# Designing an antibody Fv against a Citrobacter koseri HPt domain protein

The target is an HPt domain-containing protein from Citrobacter koseri. The binding site is a mostly helical surface with adjoining loop residues.

Target sequence: MRVAGELAGVITLPATYFHFRYTGASRCVQGEFIGKLKLRLEQRDRDKVGRMAHRINGGARMMNYTPLKETCEALEVACNNEQDWETIEQLVKCVLEDMVRFNKWLAEKS

Starting Fv: VH: QVQLVESGAEVKKPGSSVKVSCKASGGSIRDLAISWVRQAPGQGPEWMGGIIIKHDYIKYAPKFQGRVTITADDFAGTVYMELSSLRSEDTAMYYCAKLQSVGVGHWFDVWGKGTTVTVSS VL: QSVLTQPPSVSAAPGQKVTISCSGSSSQIGIISLSWYQQLPGTAPKLLIYDNNKRPSGIPDRFSGSKSGTSATLGITGLQTGDEADYYCGTYDYIGSRQFVFGGGTKLTVL

A model of the two together, with the target as the first chain:
Amino acid sequence: MRVAGELAGVITLPATYFHFRYTGASRCVQGEFIGKLKLRLEQRDRDKVGRMAHRINGGARMMNYTPLKETCEALEVACNNEQDWETIEQLVKCVLEDMVRFNKWLAEKS
Amino acid sequence: QVQLVESGAEVKKPGSSVKVSCKASGGSIRDLAISWVRQAPGQGPEWMGGIIIKHDYIKYAPKFQGRVTITADDFAGTVYMELSSLRSEDTAMYYCAKLQSVGVGHWFDVWGKGTTVTVSS
Amino acid sequence: QSVLTQPPSVSAAPGQKVTISCSGSSSQIGIISLSWYQQLPGTAPKLLIYDNNKRPSGIPDRFSGSKSGTSATLGITGLQTGDEADYYCGTYDYIGSRQFVFGGGTKLTVL
Repeated sequence: MRVAGELAGVITLPATYFHFRYTGASRCVQGEFIGKLKLRLEQRDRDKVGRMAHRINGGARMMNYTPLKETCEALEVACNNEQDWETIEQLVKCVLEDMVRFNKWLAEKS
Repeated sequence: QVQLVESGAEVKKPGSSVKVSCKASGGSIRDLAISWVRQAPGQGPEWMGGIIIKHDYIKYAPKFQGRVTITADDFAGTVYMELSSLRSEDTAMYYCAKLQSVGVGHWFDVWGKGTTVTVSS
Repeated sequence: QSVLTQPPSVSAAPGQKVTISCSGSSSQIGIISLSWYQQLPGTAPKLLIYDNNKRPSGIPDRFSGSKSGTSATLGITGLQTGDEADYYCGTYDYIGSRQFVFGGGTKLTVL
């Protein structure tokens, strides 16, 4: 194995696919990202919410999944522009919805 | 370069359904984001919903949720919009249009000519 | 609220300048990227300005767009009788059910 980060980043389909794959049990990686995003929203920490959006976007960009890319970018912009929490909460809901759609889409492509 | 053409005009009775098609030429529809936009006489355009075929991604405007169904046939290069439980207020010009997206920006860069749906008894 | 508000009509003489406003009452993110559409009588809308101030190929530079906060402006200089049309602003609203919204439209009369 070359470099762990390089393996995870370069293996665009299997590794990224697994991170966002929606299984019947909805396991480790999806739950982690969703849980962290919800927790950071509850803590009202704009910087951490924005950084989580950026991280989620990495997988969406690697798979070129447009809907999730766009909602992640919108959430990150809203955090950087210090939008009110009502706005940020609605954008987080949009990201979470698109993560579910993305995982379903990935599963159907396998 | 992509061109969109809607199916022909329709006259329908209240309570029925209409299914309008939008055929794309000059490129594959698989990568496109196609929306349906209607315009009642003397009114502005109203977005009804859209689809991105390659992502199996479909969204509907809340006003039409439950009455509108958008589908596609990738091999035929065609997107469909079906509107059910028709009322006289649904009399309008119906357009398909290509939604271009860059970052958080969205705009309709290609429009079909539109097709009339008339709902009357 | 993602309703975009435009004046219902504007008018000016040939050769003059006119501006058409578009105001939103929704979040700033919902109107970050605004587009303008021209609808000549009996035709489909046509993209006139995208991404606030950019012109597609074939649109003359006498059409311009600008945006400040939740408000945007379409400017038309050197008015011609052929510019007589309905003009609509539009934006993608990320809030709520994520829908594209259009303004109510502005009828331009060239007198």

H: and L: mark the binder's heavy and light chains, and residues without a prefix belong to the target. Numbering is sequential along each chain, with no antibody numbering scheme. All structures and binding effects here come from computation, not experiment. Each candidate is built on, and compared with, the best design so far, called the working design.

## 1. L:Y92R

L:Tyr92, in CDR-L3, has no stable contact with the target. The candidate is predicted to bind far better and becomes the working design. The arginine forms a salt bridge with Glu70, so pairing a positive charge with this carboxylate probably drives the gain. Elsewhere, H:Tyr57 gains a hydrogen bond to Asp98.

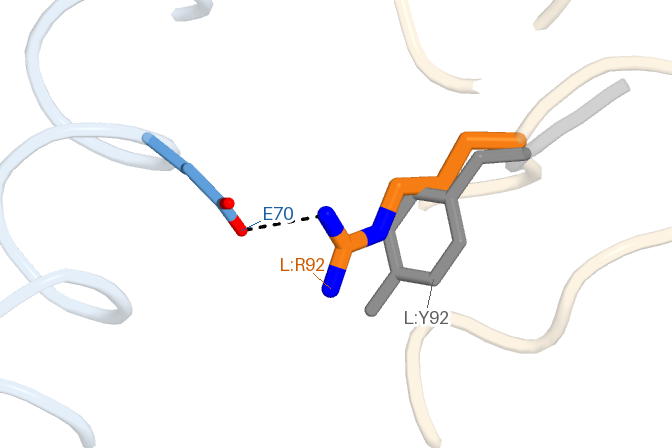
L:Y92R beside Glu70, with the old side chain in gray, the new one in orange and target residues in blue. Dashes in these pictures mark polar contacts in a single prediction; the text follows the consensus of the predictions, so the two can differ.

## 2. H:Y57E

H:Tyr57, in CDR-H2, lies against Pro67 and Arg101 and hydrogen-bonds to Asp98. Predicted affinity decreases with glutamate. It keeps the Pro67 contact, hydrogen-bonds to Tyr65 and forms a salt bridge with Arg101, but these apparently cannot replace the ring's broad packing surface.

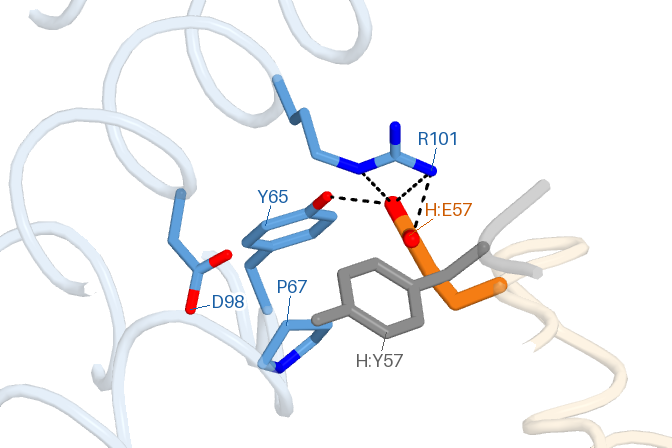
H:Y57E with Tyr65, Pro67, Asp98 and Arg101.

## 3. H:H55I

H:His55, in CDR-H2, hydrogen-bonds to the Asn64 and Thr66 backbone and the Thr66 side chain, and rests against Tyr65, Thr66 and Pro67. The candidate scores below the working design. Isoleucine contacts Tyr65, Pro67 and Trp105, but its hydrocarbon side chain cannot hydrogen-bond, which likely explains the loss.

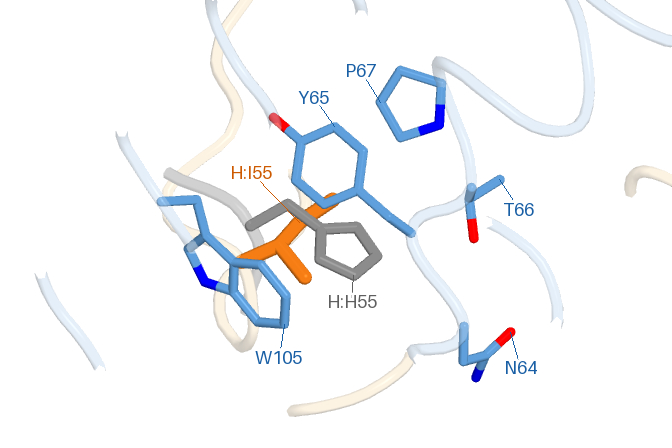
H:H55I among Asn64, Tyr65, Thr66, Pro67 and Trp105.

## 4. L:I95A

L:Ile95, in CDR-L3, only grazes Gln90. The score is essentially unchanged, and the mutation is not kept. Alanine brushes Gln90 too, suggesting that the larger side chain adds little.

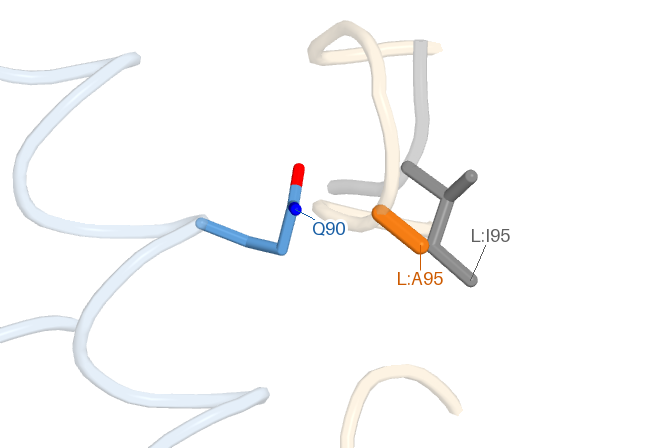
L:I95A near Gln90.

## 5. H:S101N

H:Ser101, in CDR-H3, hydrogen-bonds to Glu70. With asparagine, the Fv is predicted to bind worse. The hydrogen bond survives, while L:Tyr94 loses contact with Cys94. The bulkier amide may fit less well, though the contacts give no clear cause.

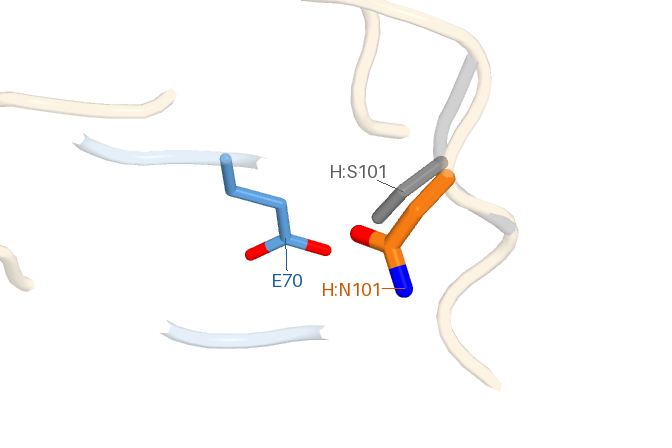
H:S101N beside Glu70.

## 6. H:Y57L

Leucine replaces the H:Tyr57 ring that touches Pro67, Arg101 and Asp98. Predicted affinity decreases sharply. Only the Pro67 contact remains, so hydrophobicity alone seems insufficient: a branched side chain lacks the flat face that tyrosine offers Arg101.

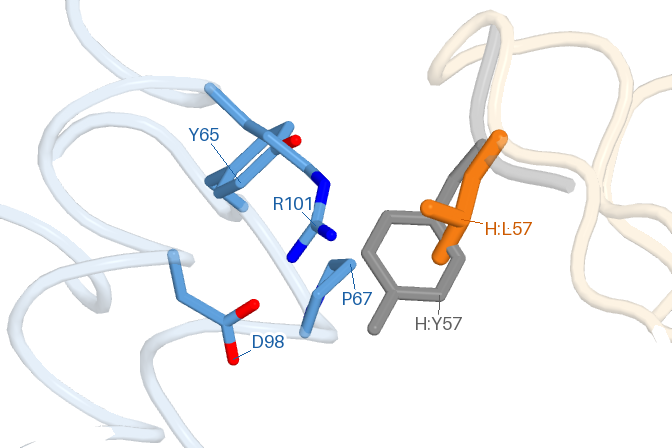
H:Y57L with Tyr65, Pro67, Asp98 and Arg101.

## 7. H:Y57V + H:K59P + L:I95V

H:Tyr57 contacts Pro67, Arg101 and Asp98, H:Lys59 sits near the similarly charged Arg101, and L:Ile95 skims Gln90. The combination is inferior by the score. H:Val57 retains only Pro67, H:Pro59 makes no lasting contact, and L:Val95 packs against Gln90. Losing the ring may outweigh any relief of charge repulsion, but the three effects cannot be separated.

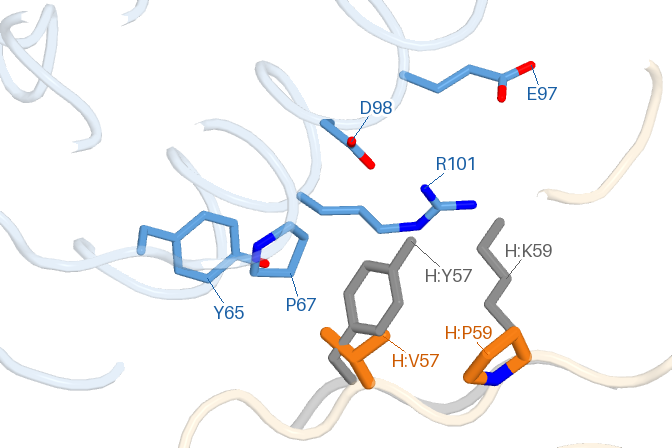
H:Y57V + H:K59P with Tyr65, Pro67, Glu97, Asp98 and Arg101.

## 8. H:H55N

H:His55 lies along the stretch from Asn64 to Pro67, hydrogen-bonding to Asn64 and Thr66. The asparagine candidate scores above the working design and replaces it. The amide keeps the bonds to the target backbone and the packing against Tyr65 and Pro67, while H:Ile52 takes over packing against Thr66. A smaller polar group plausibly fits more comfortably, even though the bond to the Thr66 side chain goes, as does that from H:Tyr57 to Asp98.

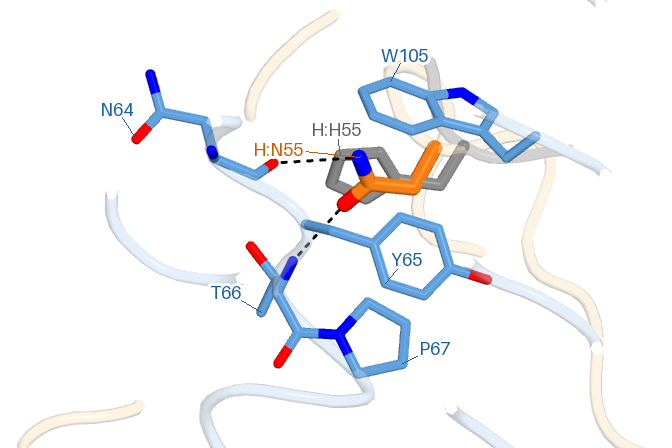
H:H55N among Asn64, Tyr65, Thr66, Pro67 and Trp105.

## 9. H:R30S + L:L34F + L:S97G

H:Arg30 (CDR-H1), L:Leu34 (CDR-L1) and L:Ser97 (CDR-L3) have no consistent target contacts. Predicted affinity stays level, and the working design stands. The replacements make no such contacts either, which probably explains the lack of effect.

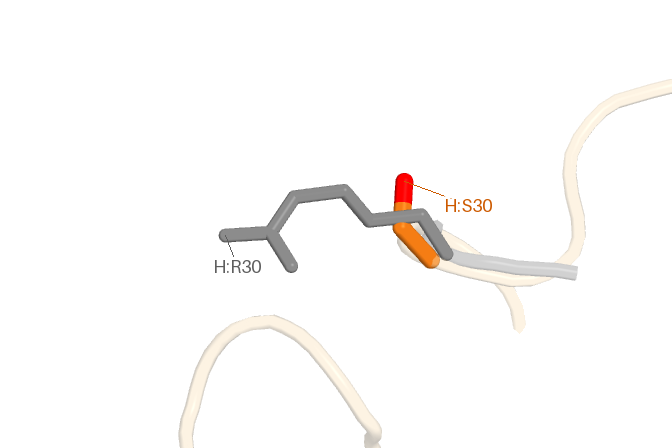
H:R30S, with no target residue close enough to draw.

## 10. H:K54I

H:Lys54, in CDR-H2, lightly touches Asn64, Thr66 and Trp105. The candidate scores about the same and is set aside. H:Ile54 hydrogen-bonds to Trp105 through its backbone, an interaction that needs no particular side chain.

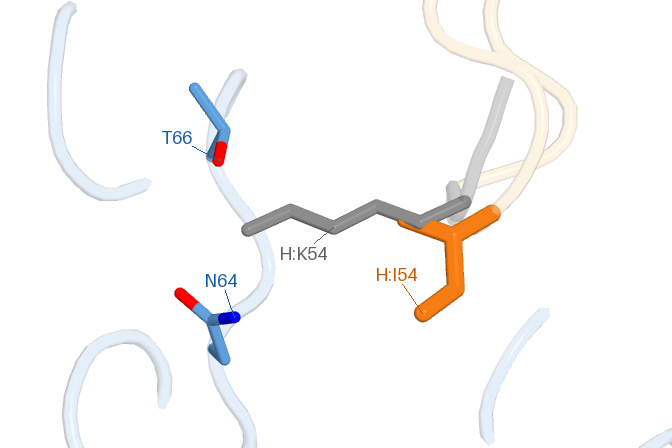
H:K54I near Asn64 and Thr66.

## 11. H:N55G

H:Asn55 hydrogen-bonds to the Asn64 and Thr66 backbone and sits against Tyr65 and Pro67. The glycine version is predicted to bind far worse. It makes only faint contact with Tyr65 and Trp105. Removing the side chain sacrifices both bonding and packing, and may also loosen the loop.

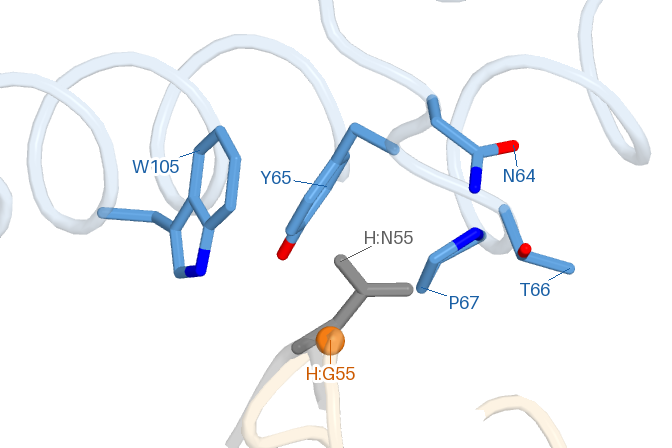
H:N55G among Asn64, Tyr65, Thr66, Pro67 and Trp105.

## 12. H:H106K

H:His106, in CDR-H3, packs against Glu70. Lysine is inferior by the score. It also lies against Glu70 but forms no salt bridge. The contacts leave the drop unexplained, though a compact ring may suit the space better than a flexible chain.

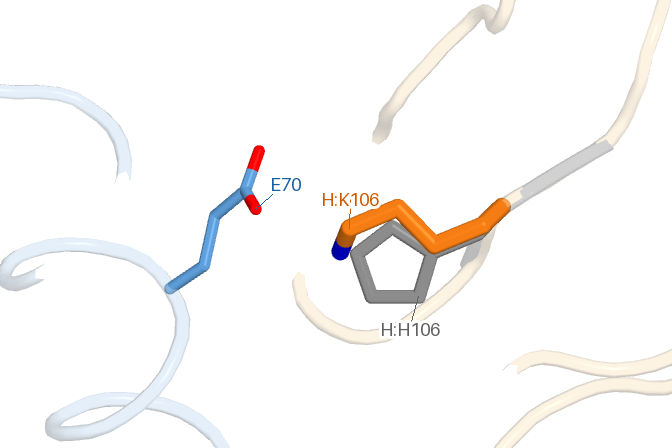
H:H106K beside Glu70.

## 13. H:N55P

Proline replaces H:Asn55, the hydrogen-bond partner of the Asn64 and Thr66 backbone. The candidate scores far below the working design. Proline contacts Tyr65, Pro67 and Trp105 but, like isoleucine and glycine, loses those bonds. Its rigid ring may also strain CDR-H2.

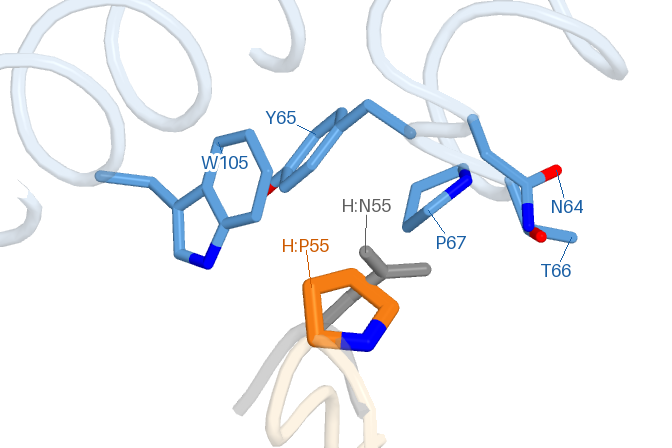
H:N55P among Asn64, Tyr65, Thr66, Pro67 and Trp105.

## 14. H:Y57M

H:Tyr57 now rests against Pro67 and Arg101 without bonding to Asp98. With methionine, predicted affinity decreases. Both contacts persist, although H:Ile52 slips off Pro67. Reaching the same partners seems not to be enough, pointing again to the value of a flat, rigid ring.

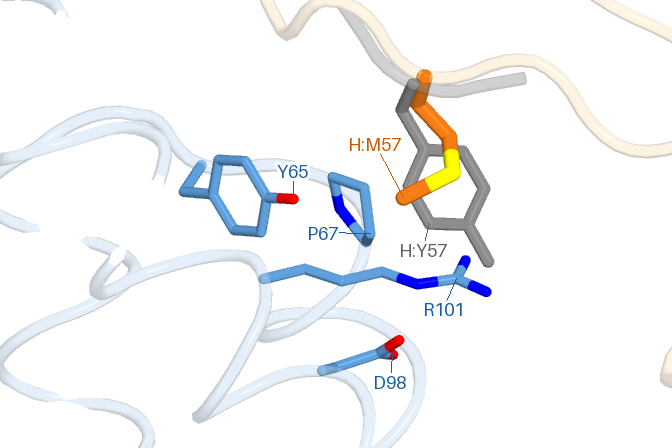
H:Y57M with Tyr65, Pro67, Asp98 and Arg101.

## 15. H:K54E

This mutation reverses the charge of H:Lys54, which has only glancing contact with Asn64, Thr66 and Trp105. The score hardly moves, so lysine stays. Like isoleucine, glutamate bonds to Trp105 through its backbone, suggesting that side-chain charge matters little here.

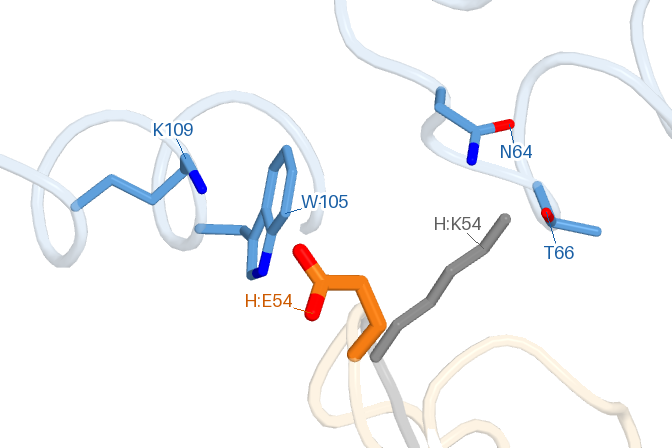
H:K54E near Asn64, Thr66, Trp105 and Lys109.

## 16. H:I53P + L:D93L + L:S97G

H:Ile53 in CDR-H2, and L:Asp93 and L:Ser97 in CDR-L3, all lack stable target contacts. The candidate is superior by the score, and all three mutations are carried forward.

Only L:Gly97 reaches the target, just brushing Cys94. However, H:Asp56 now packs against Trp105, the H:Ile58 backbone hydrogen-bonds to Arg101, and H:Lys59 forms a salt bridge with Glu97. The gain may therefore come from reshaped loops. No single mutation can be credited, and L:S97G was also part of the neutral candidate 9.

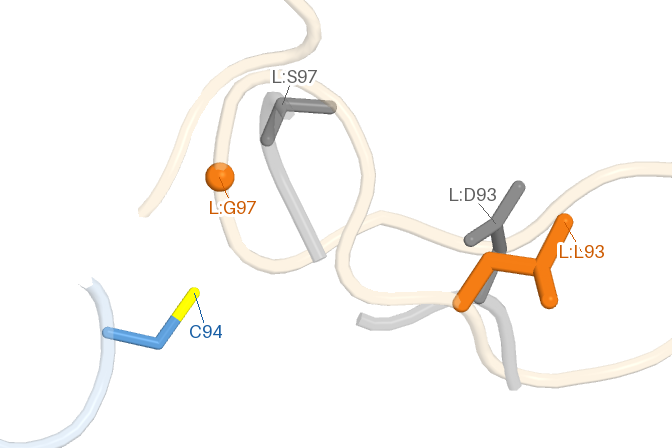
L:S97G + L:D93L with Cys94.

## 17. H:Y57F + L:I31F + L:I95V

H:Tyr57 contacts Pro67 and Arg101, L:Ile31 in CDR-L1 contacts Ala78, Asn81 and Gln83, and L:Ile95 grazes Gln90. The candidate is predicted to bind about as well as the working design and is not adopted.

H:Phe57 keeps both partners, and L:Val95 still grazes Gln90. L:Phe31 gives up Asn81 but adds Val77, Thr87 and Leu91, while the H:Ile58 bond to Arg101 and the H:Lys59 salt bridge disappear. The result fits the ring mattering more than the hydroxyl at H:57, though gains and losses could be cancelling.

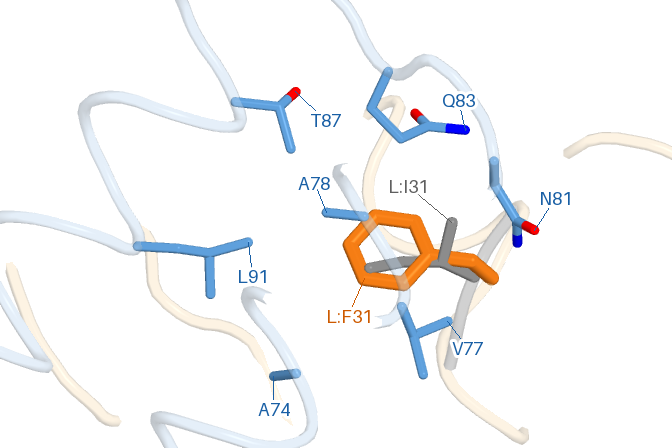
L:I31F among Ala74, Val77, Ala78, Asn81, Gln83, Thr87 and Leu91.

## The best design

Candidate 16 is the best overall, carrying H:I53P + H:H55N + L:Y92R + L:D93L + L:S97G. It is predicted to bind far better than the starting Fv, and its interface is modelled with confidence.

Final Fv: VH: QVQLVESGAEVKKPGSSVKVSCKASGGSIRDLAISWVRQAPGQGPEWMGGIIPKNDYIKYAPKFQGRVTITADDFAGTVYMELSSLRSEDTAMYYCAKLQSVGVGHWFDVWGKGTTVTVSS VL: QSVLTQPPSVSAAPGQKVTISCSGSSSQIGIISLSWYQQLPGTAPKLLIYDNNKRPSGIPDRFSGSKSGTSATLGITGLQTGDEADYYCGTRLYIGGRQFVFGGGTKLTVL

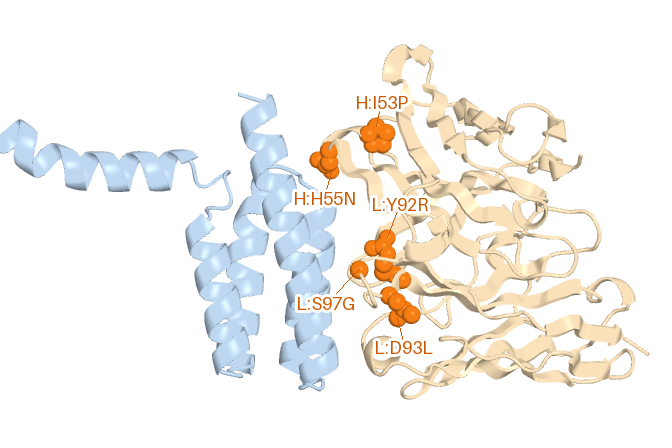
The final complex, with the target in pale blue, the binder in pale orange and the mutated side chains as orange spheres.

## What this target wants from a binder

The predictions favor arginine at L:92, paired with Glu70. In the final model, that carboxylate also meets L:Arg98, H:Ser101 and H:His106. The latter two score above asparagine and lysine, respectively, so extra positive charge nearby is no guarantee of a gain.

In CDR-H2, the predictions favor a compact polar residue at H:55, best asparagine, to hydrogen-bond to the Asn64 and Thr66 backbone. They also favor an aromatic ring at H:57 against Pro67 and Arg101. L:Tyr94 adds packing across Thr71, Ala74, Leu91 and Cys94, though no candidate tests it.

H:54 and L:95 tolerate the replacements tried, and residues outside direct contact may help by shaping the loops. By these predictions, the choices to avoid are isoleucine at H:55, even more so glycine or proline, and non-aromatic side chains at H:57, even one that offers a salt bridge.